# Mutating a minibinder against a putative bacterial transcription regulator

The surface covered by the binder was a long stretch of a putative bacterial transcription regulator. It ran from helices near the target's N-terminus, across the face of a β-sheet, to helices and loops farther along the chain, mixing hydrophobic patches with polar and charged groups.

Target sequence: MNPFDDWLTQLDPRHSPAELFDYMPNVMYFVKDCEGRIMTGNQAFAERCGCRSPDELFGKRDEELFPLYMAEKFRRDDELLLKNGTSLLNLIELFPTREGLPEWFITQKLPLFERSGKIHGLCGIVQSYERMLDHSQNPLFQVVQYIRSHYAEHLSVPDIAKQFGFSERQLERRFADTFRISPSQYLIRLRVLIASDRLKYTIEPIADIAIDCGFYDHSNFIHHFKRILGMTPLVYRKRYRTTG

Starting binder sequence: MKELEEKLEKVKKEKKYVKFLIKQIKKYFDSNDVIVKLAIAALEQMVKVLDFSIEYYEELIKKAKQ

The 66-residue binder had two helices joined by a loop, and the second helix made most of the contacts. All structures and binding outcomes here were computed, and none was measured in an assay. At each step, a script mutated the best binder so far, called the current lead, and the variant was compared with that lead.

## Step 1: Phe52→Met

I'd call Phe52→Met a predicted winner for binding the target. In the second helix, the phenylalanine ring had rested against the target's Asn138, Pro139, Leu140 and Arg174, whereas methionine lay against target Thr178. Target Arg174 now met binder Tyr56 and formed a salt bridge with binder Glu59, although Tyr56 lost a hydrogen bond to the backbone of target Phe164. The slimmer, more flexible side chain may have let these neighbors settle around the arginine. This variant became the current lead.

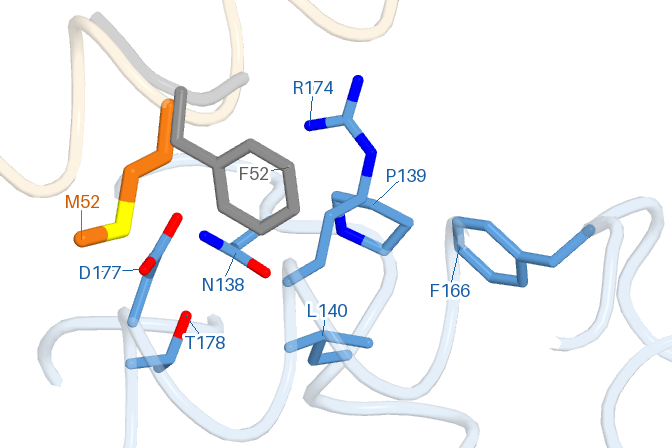
Phe52→Met near target Pro139, Arg174 and Thr178, with the old side chain in gray, the new one in orange and target residues in blue. Each close-up shows one of several predicted models, with close polar atoms joined by dashes; the text follows the consensus of the predictions, so the two can differ.

## Step 2: Ala41→Ile and Gln45→Arg

In the variant with Ala41→Ile and Gln45→Arg, the predicted interaction with the target was preserved. Both positions lay in the second helix. Isoleucine kept alanine's contact with target Gln108 and also reached Leu89 and Leu110. Arginine retained target Ile106, added Met132 and hydrogen-bonded to Tyr129, but brought its positive charge near target Arg180. Repulsion may have offset the added contacts. The lead was unchanged.

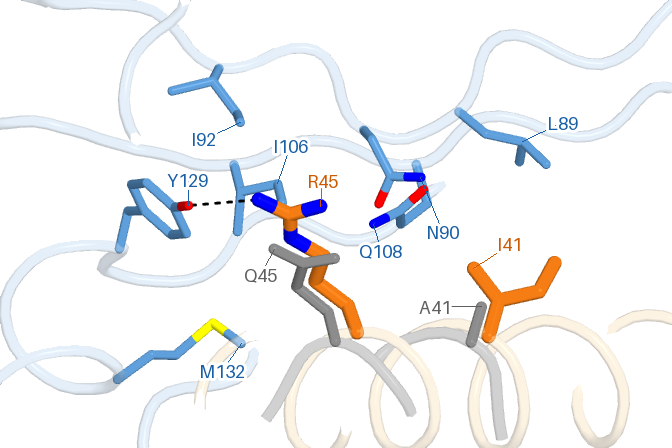
Ala41→Ile and Gln45→Arg beside target Leu89, Ile106, Gln108, Tyr129 and Met132.

## Step 3: Asp33→Asn and Gln45→Arg

With Asp33→Asn and Gln45→Arg, the binder's predicted affinity held steady. Asp33, in the binder's loop, had no persistent partner in the current lead, and its uncharged replacement only grazed target Pro17. Arg45 again hydrogen-bonded to target Tyr129 while sitting close to Arg180. Neither mutation was kept.

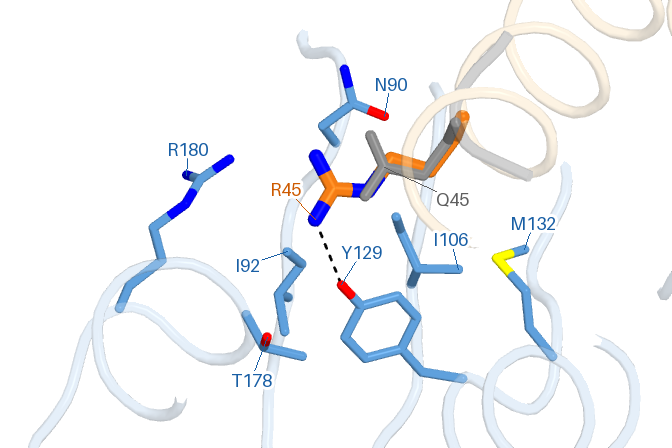
Gln45→Arg near target Ile106, Tyr129 and Arg180.

## Step 4: Ala42→Ser

In the Ala42→Ser variant, predicted binding was about as strong as in the current lead. This second-helix alanine had brushed the target's Met24, Gln108, Ile125 and Gln127. Serine's hydroxyl gained a hydrogen bond to Gln127. A polar group gives up water on entering an interface, so the new bond may only have repaid that cost. Alanine stayed.

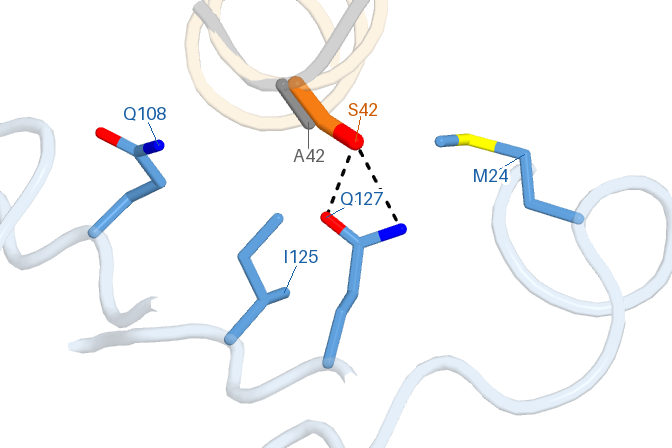
Ala42→Ser among target Met24, Gln108, Ile125 and Gln127.

## Step 5: Gln45→Arg

I'd call Gln45→Arg alone neutral for predicted binding. Like glutamine, arginine leaned on target Ile106, and it again combined a hydrogen bond to Tyr129 with an approach to the like-charged Arg180. The arginine offered no net benefit on its own, which suggested that its partner mutations in steps 2 and 3 had also done little. Glutamine was retained.

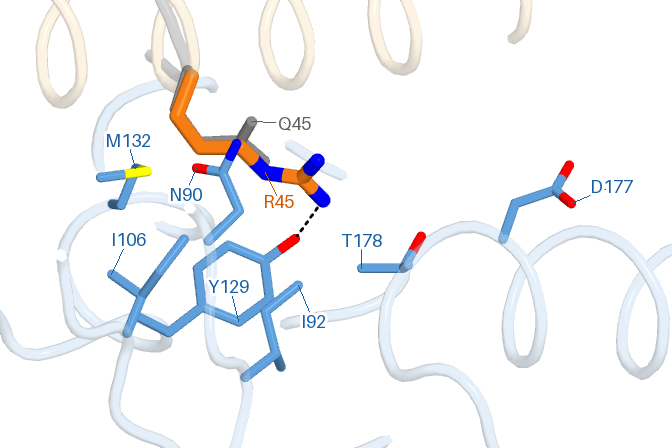
Gln45→Arg beside target Ile106, Tyr129 and Met132.

## Step 6: Val34→Ala and Ile35→Ala

With Val34→Ala and Ile35→Ala together, the modelled interaction was preserved. At the start of the second helix, Val34 had covered the target's Leu110, Leu112 and Cys123, while Ala34 touched His15 instead. Ile35 had nestled against target Pro17, Phe21 and Tyr29, but Ala35 only skimmed that patch. The contacts did not explain why so much packing could be lost so cheaply. The lead remained the same.

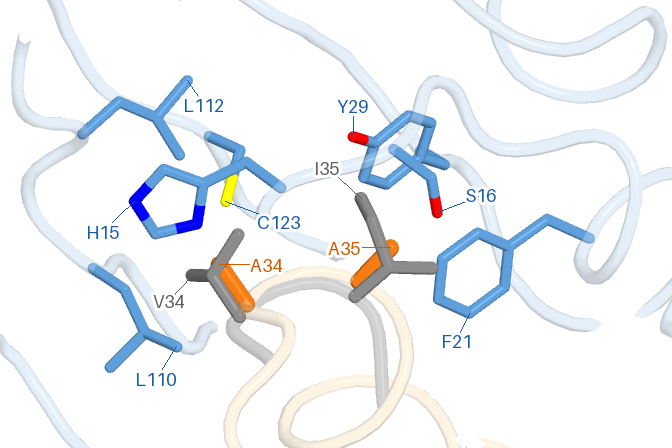
Val34→Ala and Ile35→Ala near target His15, Phe21, Tyr29, Leu110 and Cys123.

## Step 7: Tyr56→Trp

The binder was modified through Tyr56→Trp, and its computed affinity held steady. Late in the second helix, tyrosine had lain against the target's Pro139, Phe166 and Arg174. Tryptophan kept those partners and extended to Leu140 and Gln170. Elsewhere, binder Ser53 gained hydrogen bonds, while binder Lys48 came near the positive target Arg180. The site apparently accepted either aromatic ring without rewarding the larger one, and tyrosine stayed.

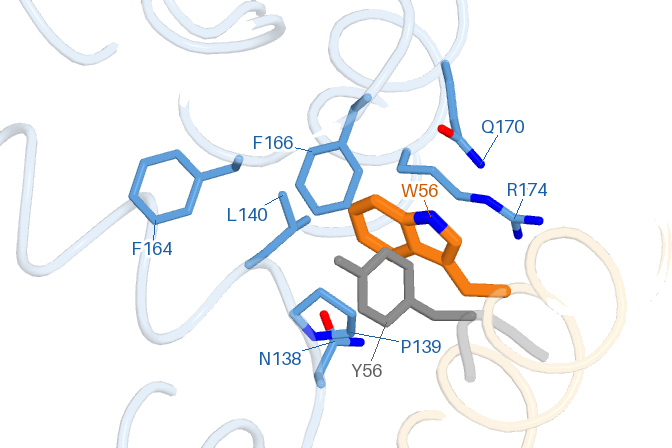
Tyr56→Trp against target Pro139, Leu140, Phe166, Gln170 and Arg174.

## Step 8: Val34→Ala and Val49→Leu

In the variant with Val34→Ala and Val49→Leu, predicted binding was stronger than in the current lead. Ala34 kept target Leu110 but gave up Leu112 and Cys123. Midway along the second helix, Leu49 retained valine's contacts with target Tyr129 and Leu133 and added Met132. The gain came despite binder Lys48 approaching target Arg180.

Leucine reaches farther than valine and suits helices better, so it plausibly fitted this hydrophobic patch more closely. Neither mutation was tested alone, however, so the credit belonged to the pair. Both joined Met52 in the new lead.

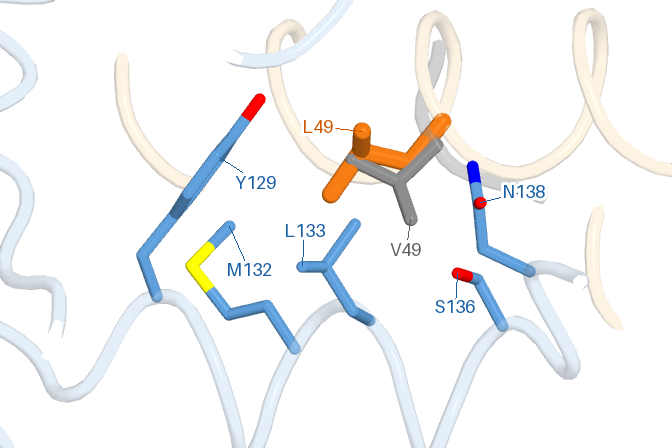
Val49→Leu against target Tyr129, Met132 and Leu133.

## Step 9: Tyr17→Lys and Glu59→Gln

I'd call Tyr17→Lys with Glu59→Gln neutral for binding, as modelled. In the first helix, Tyr17 had hydrogen-bonded to target Asn2 and touched Asp5, whereas lysine found no lasting partner. Near the end of the second helix, glutamine replaced Glu59's salt bridge to target Arg174 with a hydrogen bond. Polar contacts at an interface's rim compete with water, which may explain the tolerance. The pair was not adopted.

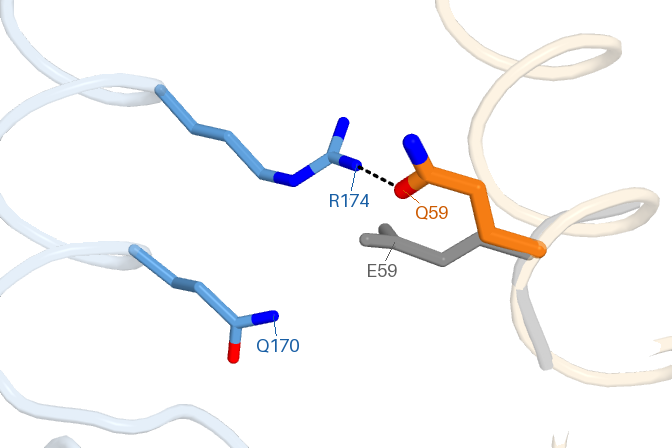
Glu59→Gln beside target Gln170 and Arg174.

## Step 10: Leu38→Phe and Lys48→Ile

In the variant with Leu38→Phe and Lys48→Ile, the predicted interaction was greatly weakened. Both sites were in the second helix. Phenylalanine met the same target sheet residues as leucine: Gln108, Leu110, Cys123, Gly124 and Ile125. Ile48 removed the positive charge near target Arg180 but made no lasting contact.

Although contacts appeared around binder positions 45, 46 and 52, binder Phe29, Ile35 and Leu43 lost target Leu20, Tyr29 and Met24, respectively. A bulky ring may have propped the helix away from this region, but its effect could not be separated from that of Ile48. Both mutations were discarded.

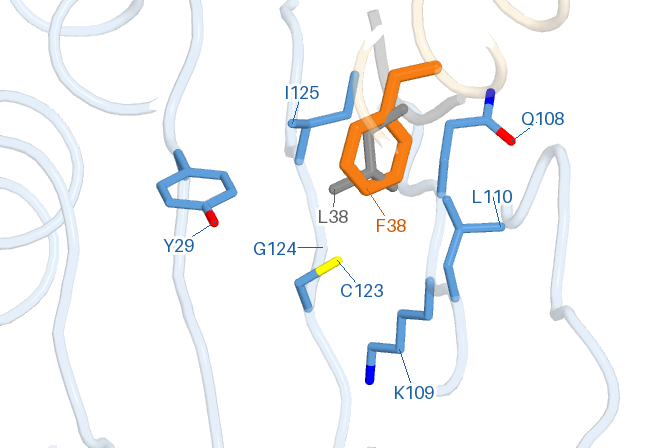
Leu38→Phe over target Gln108, Leu110, Cys123, Gly124 and Ile125.

## Step 11: Phe29→Met and Leu50→Gln

With Phe29→Met and Leu50→Gln, the binder's predicted affinity fell. In the loop, methionine kept the phenylalanine's contacts with target Pro17 and Leu20 but lost Leu11. In the second helix, Gln50 still touched target Ser136, now with a polar side chain. Binder Glu14 also lost its hold on target His135. Reduced hydrophobic cover at either mutated site could have been responsible, and the lead was retained.

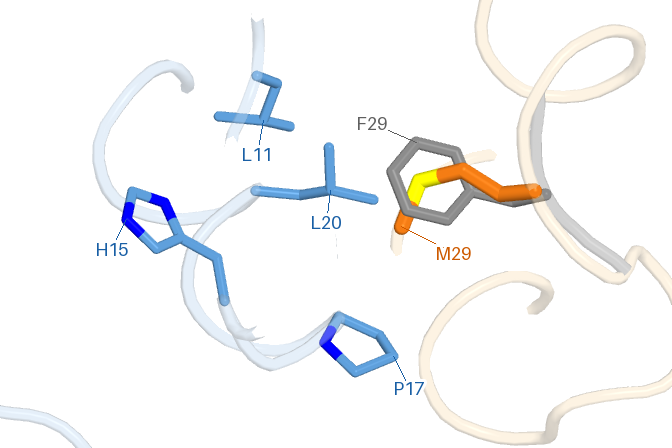
Phe29→Met near target Leu11, Pro17 and Leu20.

## Step 12: Ala42→Asp and Ser53→Tyr

In the variant with Ala42→Asp and Ser53→Tyr, computed binding was far weaker than in the current lead. The binder also took a different pose. Ala42 had sat by target Met24, Ile125, Gln127 and Met132, and Ser53, farther along the second helix, had hydrogen-bonded to the backbone of target Ser136 and Asn138. Now Asp42 formed a salt bridge with target Lys73, while Tyr53 touched Leu68 and hydrogen-bonded to Glu72.

Burying a charge at position 42 or crowding a ring into position 53 could each have disrupted the original fit. Neither mutation was carried forward.

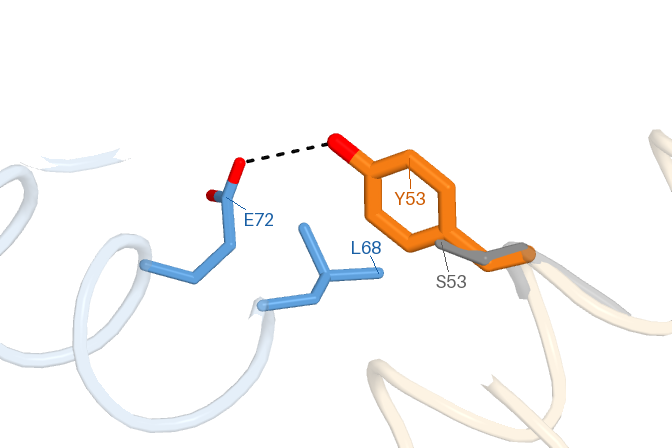
Ser53→Tyr near target Leu68 and Glu72, with the old binder laid onto the new pose.

## Step 13: Ile35→Val and Ala42→Gly

I'd call Ile35→Val with Ala42→Gly neutral for predicted binding. Valine kept target Pro17, Phe21 and Tyr29, losing only Ala18, while glycine remained in faint contact with target Ile125, Gln127 and Met132. Binder Gln24 and Leu38 picked up target Leu8 and Tyr29, respectively. As in steps 4 and 6, smaller or similarly sized side chains seemed acceptable here. The lead did not change.

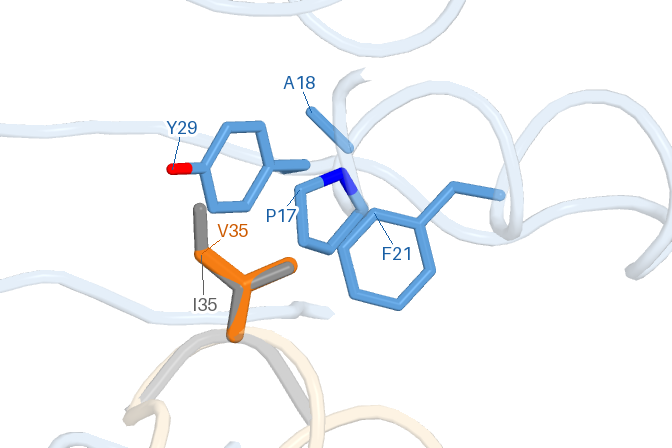
Ile35→Val beside target Pro17, Ala18, Phe21 and Tyr29.

## Step 14: Ala41→Ile

In the Ala41→Ile variant, the computed interaction was preserved. Isoleucine added target Leu110 to the existing contact with Gln108. In agreement with step 2, there appeared to be room for a larger hydrophobic group on this part of the sheet, but little to gain from it. Alanine stayed.

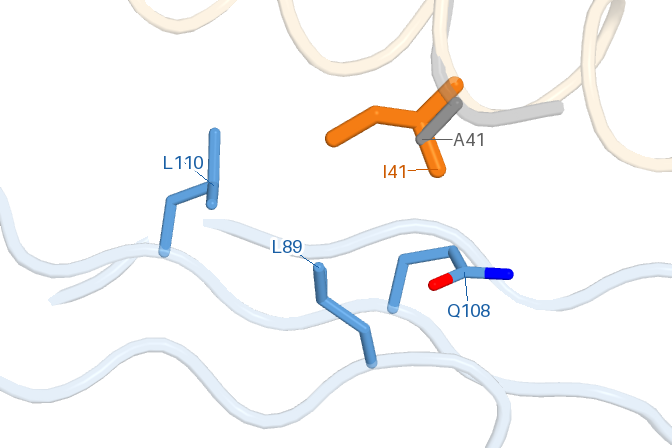
Ala41→Ile near target Leu89, Gln108 and Leu110.

## Step 15: Lys7→Leu

After Lys7→Leu, the binder's expected affinity held steady. Early in the first helix, lysine had only grazed target Gln137, and leucine rested against it more fully. A polar partner at the edge of the interface probably offered leucine little hydrophobic surface to bury. The mutation was not kept.

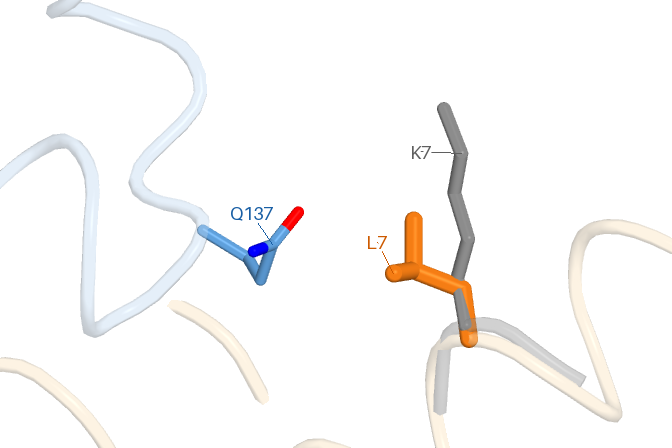
Lys7→Leu beside target Gln137.

## Step 16: Tyr17→His

In the Tyr17→His variant, modelled binding was about as strong as in the current lead. The shorter histidine lost both the hydrogen bond to target Asn2 and the contact with Asp5. Together with the lysine in step 9, this suggested that these contacts at the target's N-terminus contributed little. Tyrosine remained.

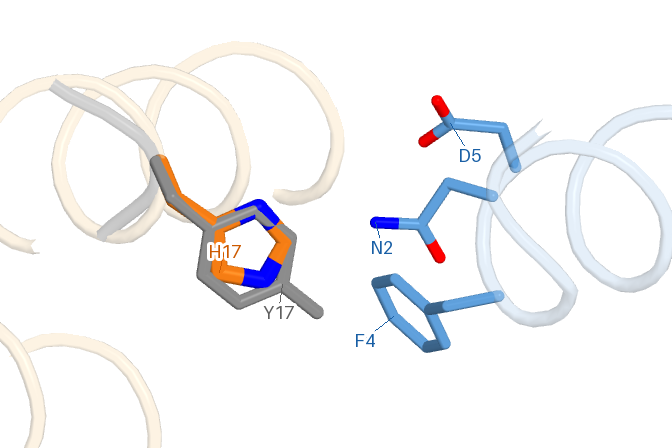
Tyr17→His near target Asn2, Phe4 and Asp5.

## Step 17: Glu14→Arg and Leu50→Asn

I'd call Glu14→Arg with Leu50→Asn a predicted loser for binding the target. In the first helix, arginine still lay against target His135, but its hydrogen bond went to that residue's backbone. Asn50 kept touching target Ser136, while binder Met46 lost His135. As in step 11, a polar residue at position 50 accompanied lost contact with His135. That hinted at a role for leucine, although the charge reversal at position 14 could also have mattered. The pair was dropped.

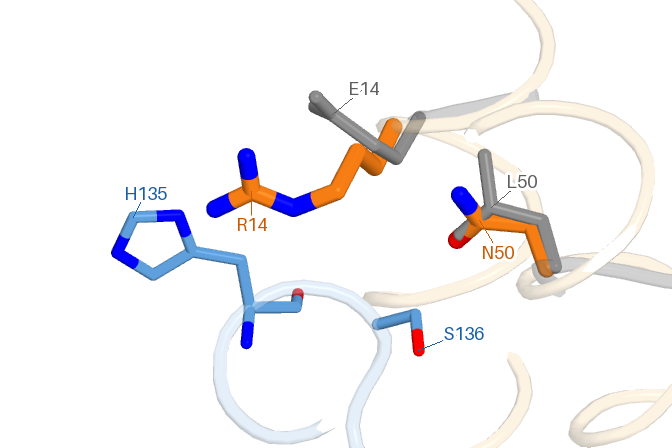
Glu14→Arg and Leu50→Asn beside target His135 and Ser136.

## The resulting design

The best design overall was the lead from step 8, carrying Val34→Ala, Val49→Leu and Phe52→Met. It was predicted to bind better than the starting design, with a confidently modelled interface.

Final binder sequence: MKELEEKLEKVKKEKKYVKFLIKQIKKYFDSNDAIVKLAIAALEQMVKLLDMSIEYYEELIKKAKQ

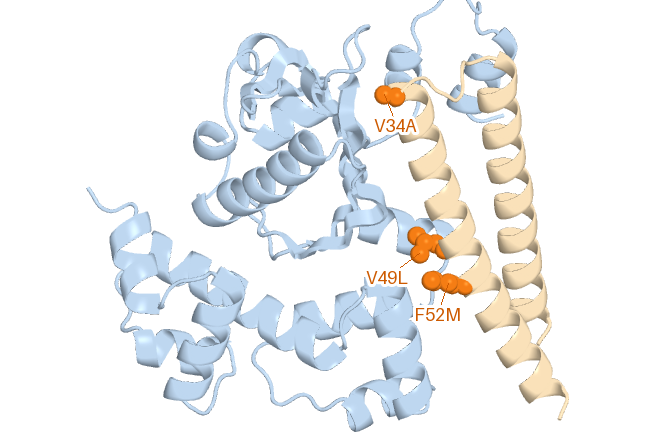
The whole final complex, with the target in pale blue, the binder in pale orange and the side chains that differ from the start as orange spheres.

## What this target wanted from a binder

The predictions favored an interface carried by the binder's second helix, with aliphatic or flexible hydrophobic side chains: Leu38 on the target's sheet, Leu49 against target Tyr129, Met132 and Leu133, Leu50 by target Ser136, and methionine over phenylalanine at position 52. Only the last preference was isolated by a single mutation.

They also favored keeping binder position 42 small and uncharged, Ser53 bonded to the target's backbone, and an aromatic ring at position 56 beside target Pro139, Phe166 and Arg174. Binder Phe29 and Glu14 were worth retaining as a precaution. Binder positions 7, 17, 33, 34, 35, 41, 45 and 59 tolerated the replacements tried, and extra contacts alone did not reliably raise predicted affinity.

The changes to avoid, each inferred from a paired mutation, were a bulky ring at binder position 38 or 53, a negative charge at 42 and a polar amide at 50.